Target, a DUF3293 domain-containing protein: MLLRIGQRDPRLEAAVQAQGVKQASLLTAWNPRSDPLPEPENRARQARLERELAQAGWRCWPTVHRDPAGRWADEPGCCVLGMGAAELDTWMVGFDQNAAVVIEPPGTPRLVWHPALRSAG

Starting binder, a nanobody numbered sequentially along its chain: QVQLVESGGGVVQAGGSLRLSCAASGSTSRISIMAWYRQAPGNVRRLVAAIDVRSDLTNYEDSVRGRFTISRDNAENTVSLQMNSLKPEDTAIYYCNVLYSDSWNPNTGRSWGQGTQVTVSS

Predicted starting complex, target first:
Amino acid sequence: MLLRIGQRDPRLEAAVQAQGVKQASLLTAWNPRSDPLPEPENRARQARLERELAQAGWRCWPTVHRDPAGRWADEPGCCVLGMGAAELDTWMVGFDQNAAVVIEPPGTPRLVWHPALRSAG
Amino acid sequence: QVQLVESGGGVVQAGGSLRLSCAASGSTSRISIMAWYRQAPGNVRRLVAAIDVRSDLTNYEDSVRGRFTISRDNAENTVSLQMNSLKPEDTAIYYCNVLYSDSWNPNTGRSWGQGTQVTVSS
């Protein structure tokens, strides 16, 4: 499913609600800390994320994440059903992602920053 | 590592505006995030706004959302904070900060500017 980051997607909202969960998260392993990597390395990282999510009992749908402004290339990712901001911190830390998205239908998706960015000394 | 120079601080009446600027020089290619933090007397530094240098995605502290705008000029490695509708509780030293893509260590994975005072009088 192709998703435009920062925008509502009625298909995604309906699908999440149909699963009986009140939230989901968009997560990727691509380009850690926004540092571009070669595609084979990014594919290996994404495969590892998906395996670890499954091993932890999360159900995921494959997604493609698009910048509506065209400033960066489409990135593979996943929609993690039932995952909210509290759980998402662990996965952002584990995969070195600056930010991820929480969806709580109905409404505009919320950007969640890596924990190290929210408070610094 | 980079050197950060802030400018634009000062004294302004409540309801007024200020624009802060921070220029980064040195080894800027590994910058991942550019941010503004602030520290009021007796408090810790707290995030005000951040921008990801690759995606231009931004985030704001709730109390400034809709009043402050973070932006950057990629060509000059400059981050700015437009502060509108200023309130006395916005009074603080404002610090420019960068996070590097190769470290999340809070002591060595960041660089800080010297700070610029913003004072909002009622």

All structures and effects described here were predicted by a model, and real binding may differ.

## Mutant 1: W104Q

When W104Q was introduced into the binder, predicted binding stayed about the same. The CDR3 tryptophan had rested against target R33, N98, H114, A116 and L117, whereas glutamine found no lasting partner. The large ring apparently added little net benefit, and the starting sequence remained the working design.

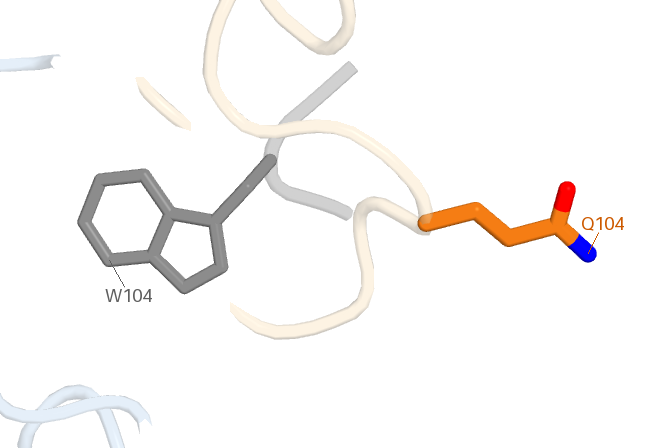
W104Q, with the old binder overlaid on the new pose, the old side chain gray and the new one orange; target residues, blue in other close-ups, are too distant to appear. In every panel, a dashed line is a polar contact in that particular model; the discussion ignores those that don't recur across predictions.

## Mutant 2: A50E+S55G

With A50E+S55G, modelled binding weakened sharply, and no reliable pose emerged. In CDR2, A50 had grazed target W113, while S55 had lain against target W72 and hydrogen-bonded through its backbone to target R71. A charge beside W113 or a more flexible loop could have been responsible.

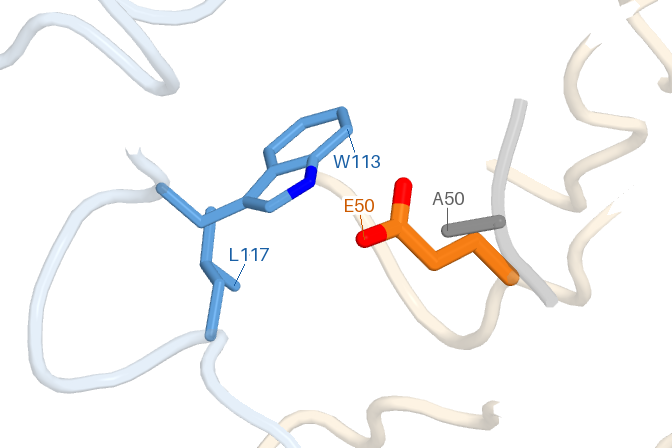
A50E with target W113 and L117.

## Mutant 3: T58F

Predicted engagement of the target by the T58F mutant strengthened, making it the working design. Both side chains at this CDR2 position only brushed target L111 and W113, so the benefit was probably indirect. The backbone hydrogen bond of binder S55 moved from target R71 to W72, binder L57 reached target I5, and binder W104 gained a hydrogen bond to target D96.

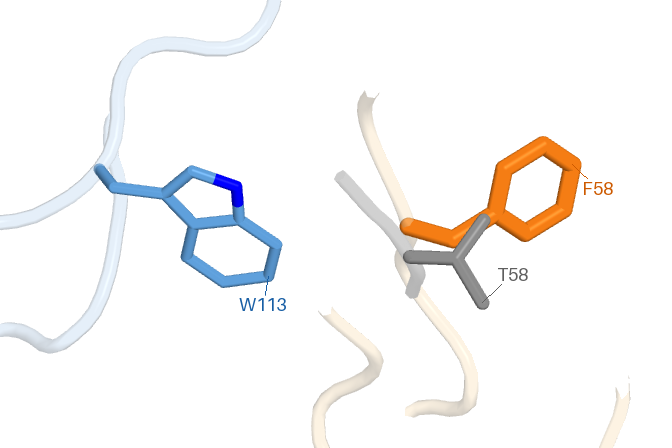
T58F with target W113.

## Mutant 4: N59W

Predicted affinity for the N59W mutant went down. The CDR2 asparagine had hydrogen-bonded to the backbone of target L111 and packed against L111 and W113; tryptophan kept only the W113 contact. Binder S55 also lost its bond to target W72, and binder L57 left target I5. The site appeared to favor a hydrogen-bonding group of modest size over aromatic bulk.

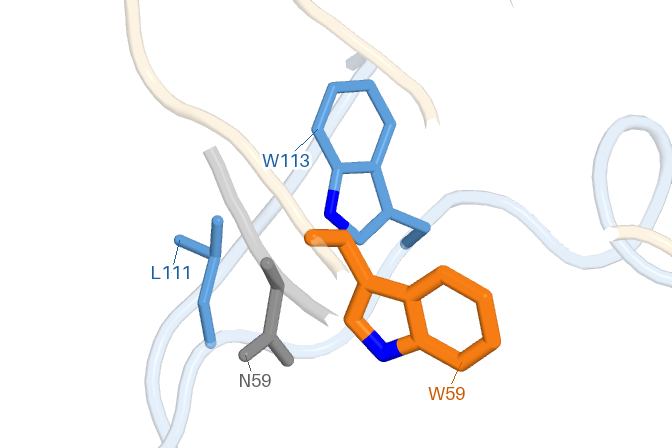
N59W with target L111 and W113.

## Mutant 5: D56Q+N59E+Y100T+N105F

D56Q+N59E+Y100T+N105F counted as a gain for predicted binding, and all four substitutions were carried forward. In CDR2, Q56 stayed against target R71 without the former salt bridge, and E59 preserved the asparagine's contacts with target L111 and W113. In CDR3, T100 lost the tyrosine's backbone hydrogen bond to target R33, F105 skimmed target A116, and W104 let go of target D96 and A116. These changes, mostly losses, did not explain the improvement.

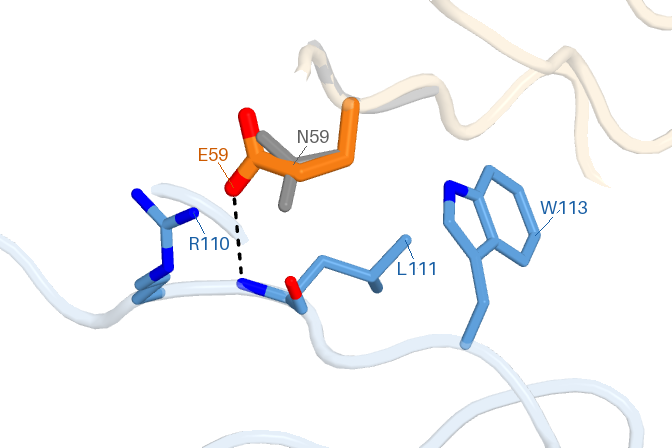
N59E with target R110, L111 and W113.

## Mutant 6: S32L+R54F+F105Y+P106A

Introducing S32L+R54F+F105Y+P106A greatly weakened predicted binding and left the pose uncertain. S32 in CDR1 had hydrogen-bonded to target N98 and the R33 backbone. R54 in CDR2 had bonded to the target S34 backbone and paired with target D35. Hydrophobic side chains cannot supply such bonds, which probably mattered more than changing CDR3 residues F105 and P106, both only lightly in contact.

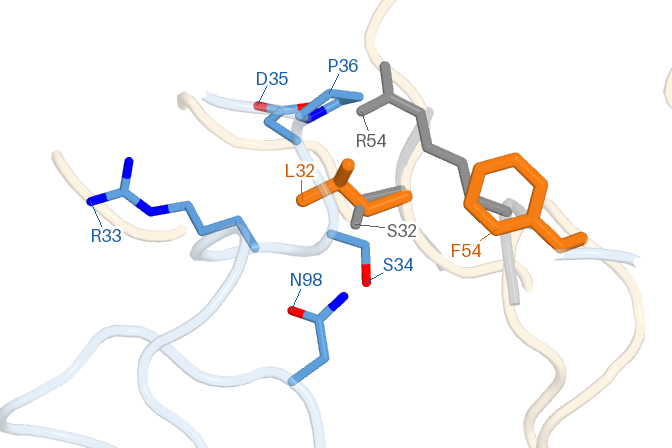
R54F and S32L, overlaid on the earlier design's pose, with target R33, S34, D35, P36 and N98.

## Mutant 7: E59L

With E59L, computed binding fell steeply, and the binder could not be placed with confidence. Leucine might seem suited to the hydrophobic target residues L111 and W113, but its side chain cannot accept the hydrogen bond that the CDR2 glutamate had received from the L111 backbone. Together with N59W, this suggested that the position needed an acceptor.

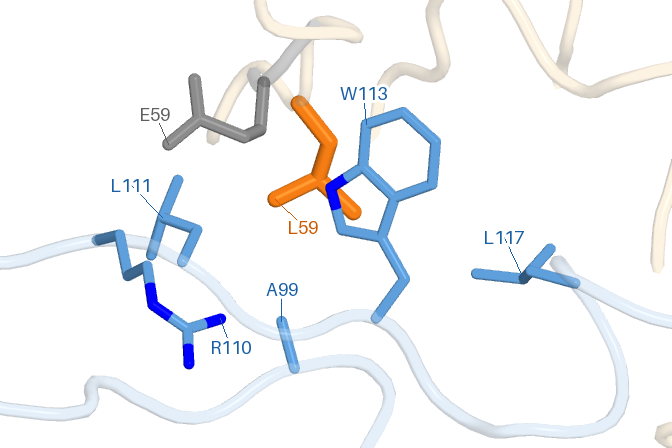
E59L with target A99, R110, L111, W113 and L117.

## Mutant 8: A50F+I51E

Modelled engagement by the A50F+I51E mutant waned severely, leaving no dependable pose. In CDR2, A50 had fitted against target W113, which neighboring I51 scarcely reached. Phenylalanine may have crowded that ring, or glutamate may have disturbed a position that usually faces the nanobody core.

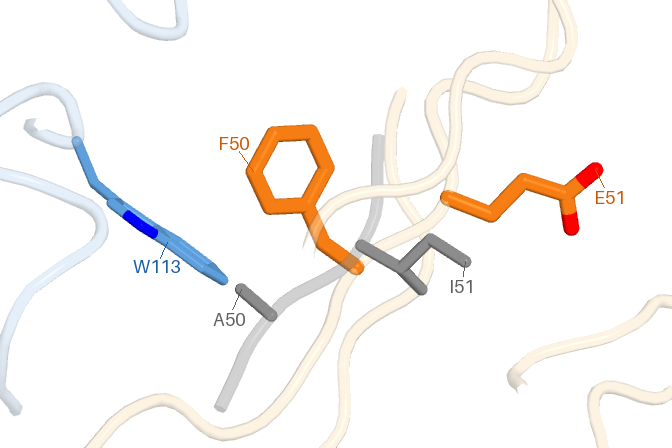
A50F+I51E with target W113.

## Mutant 9: S55P+W104P

Predicted affinity for the S55P+W104P mutant went up, and it became the working design. P55 in CDR2 gave up the serine's hold on target W72, and P104 in CDR3 kept only a faint contact with target R33. Binder D52 and Q56 also stopped packing against target W113 and R71, respectively. However, binder V53 and R54 now met target W72, and R54 formed a salt bridge with target E75. Proline's rigidity may have favored this arrangement, although neither substitution was tested alone.

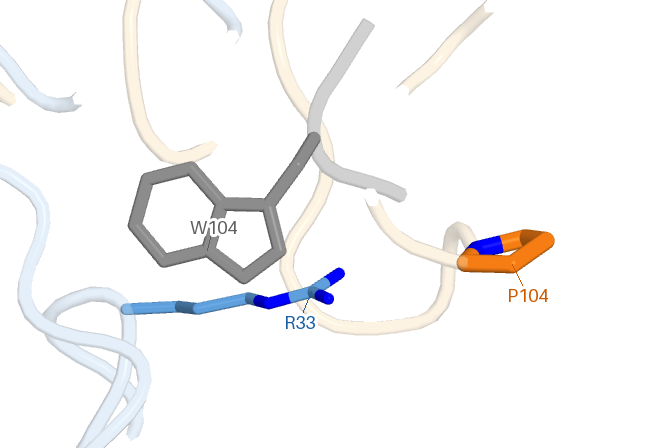
W104P with target R33, the old binder overlaid on the new pose.

## Mutant 10: R30G+S103N

R30G+S103N amounted to a large loss for predicted binding. Glycine removed the salt bridge from CDR1 to target D35. In CDR3, both position 103 and T100 lost backbone hydrogen bonds to target R33. Both substitutions thus seemed to loosen the same target loop, though their shares could not be separated. New packing of binder P55 against target R71 and binder P104 against target R33 did not compensate.

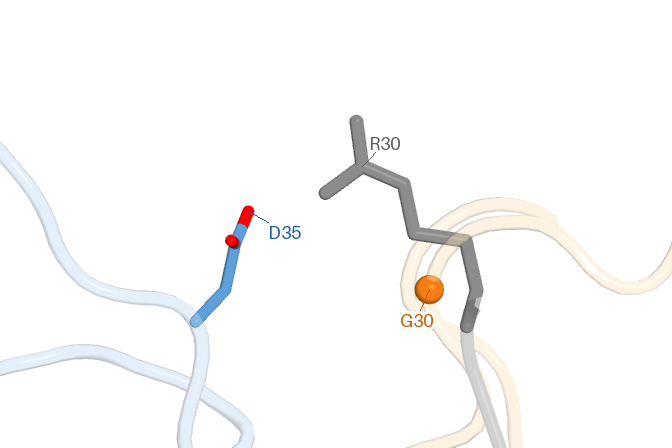
R30G with target D35.

## Mutant 11: D52N+F58M

When D52N+F58M was introduced into CDR2, predicted binding weakened. N52 kept the hydrogen bond to target N98 but not that to S34, while M58, like phenylalanine, made only marginal contact. The bond from binder S32 to target N98 and the bridge from binder R54 to target E75 also disappeared, despite some new contacts nearby. Aspartate, with two accepting oxygens, may have organized this polar network better, but F58M could also have contributed.

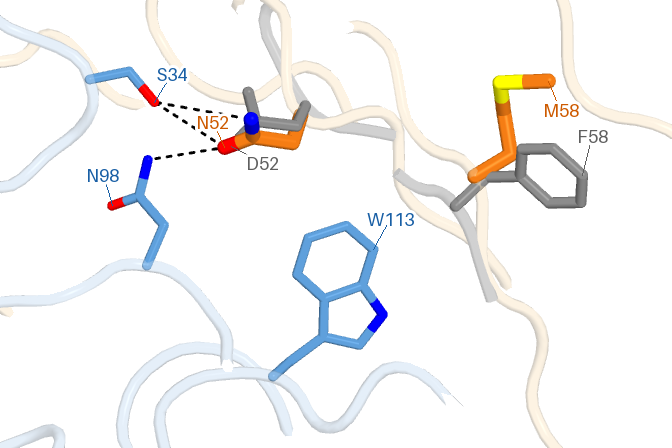
D52N+F58M with target S34, N98 and W113.

## Mutant 12: A50M+D52G+Q56A+S103W

With A50M+D52G+Q56A+S103W, expected binding dropped sharply, and no trustworthy complex was obtained. In CDR2, the substitutions enlarged the residue facing target W113 and removed side chains that had hydrogen-bonded to target S34 and N98 (binder D52) and target D67 (binder Q56). In CDR3, tryptophan replaced a serine whose backbone had bonded to target R33. Crowding and lost polar contacts were both plausible causes.

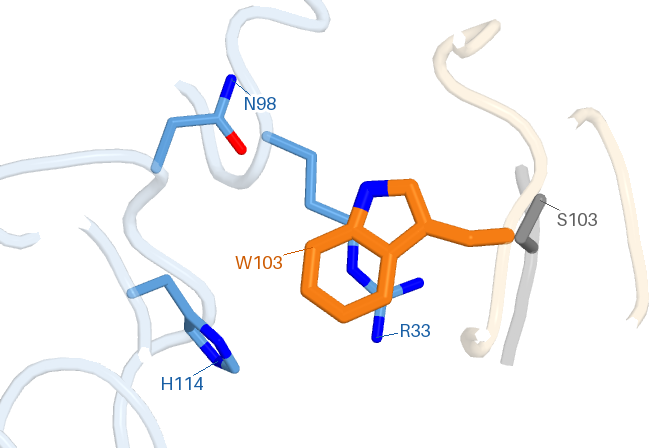
S103W with target R33, N98 and H114.

## Mutant 13: R30P+D52E+R54Y+F105Y

Predicted engagement by the R30P+D52E+R54Y+F105Y mutant declined greatly, and its pose was unresolved. It lacked the CDR1 and CDR2 arginines that had paired with target D35 and E75, a likely cost. The longer E52 may also have fitted poorly at target S34 and N98, while Y105 added a hydroxyl to a CDR3 ring that had lain against target R33, H114 and A116.

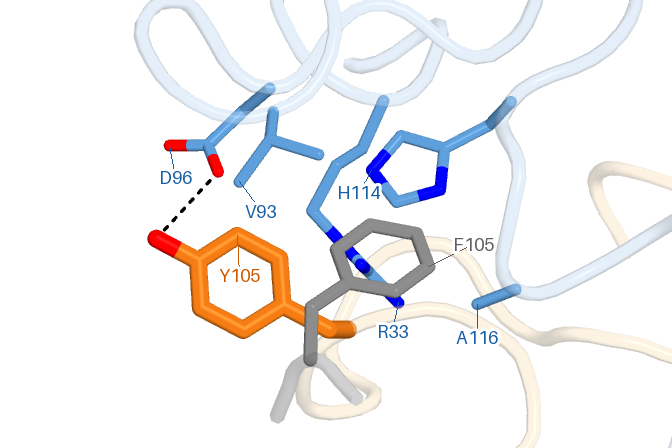
F105Y with target R33, V93, D96, H114 and A116.

## Mutant 14: R110Q

Predicted affinity for the binder's R110Q mutant went far down. Neither the CDR3 arginine in the working design nor its replacement touched the target consistently, so contacts offered no explanation. A role in loop shape or overall charge remained possible.

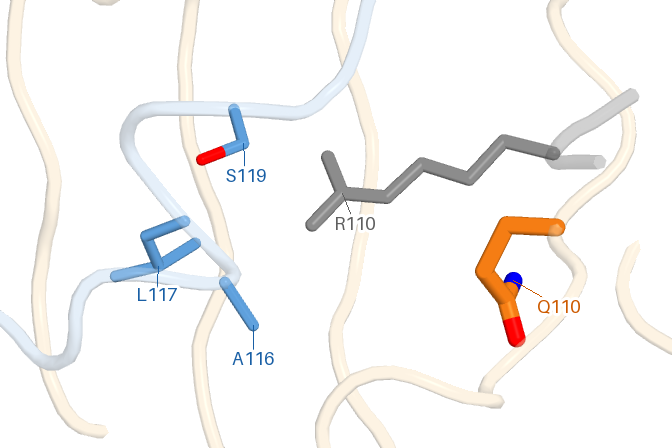
Binder R110Q with target A116, L117 and S119.

## Mutant 15: F105D

F105D rated as an improvement in predicted binding and was retained. The CDR3 aspartate gave up the phenylalanine's packing against target R33, H114 and A116 and found no stable partner. Elsewhere, binder R54 gained hydrogen bonds to the backbone of target W30 and N31, and binder P55 settled against target W72, while binder L57 and T100 released target I5 and R33, respectively. The benefit may therefore have come from better seating of CDR2.

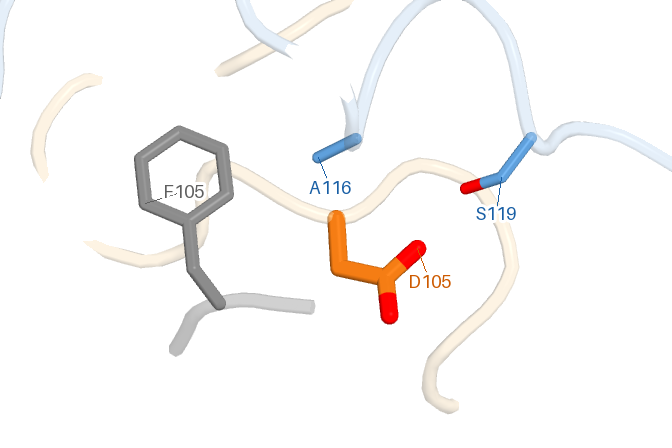
F105D with target A116 and S119, the old binder overlaid on the new pose.

## Final design and target preferences

The best design carried S55P+D56Q+T58F+N59E+Y100T+W104P+N105D. It was predicted to bind far better than the starting nanobody, with a confidently modelled interface.

Final sequence: QVQLVESGGGVVQAGGSLRLSCAASGSTSRISIMAWYRQAPGNVRRLVAAIDVRPQLFEYEDSVRGRFTISRDNAENTVSLQMNSLKPEDTAIYYCNVLTSDSPDPNTGRSWGQGTQVTVSS

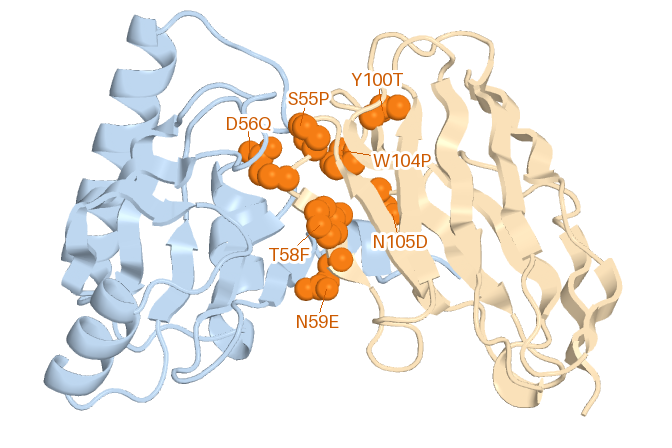
The final complex, with the target pale blue, the binder pale orange and side chains that differ from the start as orange spheres.

The predictions favored a polar network built from CDR1 and CDR2. Arginines at binder positions 30 and 54 paired with target D35 and E75, serine at 32 bonded to target N98, and aspartate at 52 bonded to target S34 and N98. Beside this network, hydrophobic binder residues I33, L47, A50 and L57 covered target L111, W113 and L117, while binder V53 and P55 lay against target W72. Binder position 59 did best with asparagine or glutamate, able to accept a hydrogen bond from the target L111 backbone. Framework Y37 bonded to the target L117 backbone.

The model also preferred binder F58, D105 and R110, despite little direct contact, and did not require aromatic residues at 104 or 105. It argued against leucine or tryptophan at binder position 59 and glutamine at 110. Enlarging binder A50 or replacing R30, S32, D52 or R54 also looked unfavorable, although that evidence came only from combined substitutions.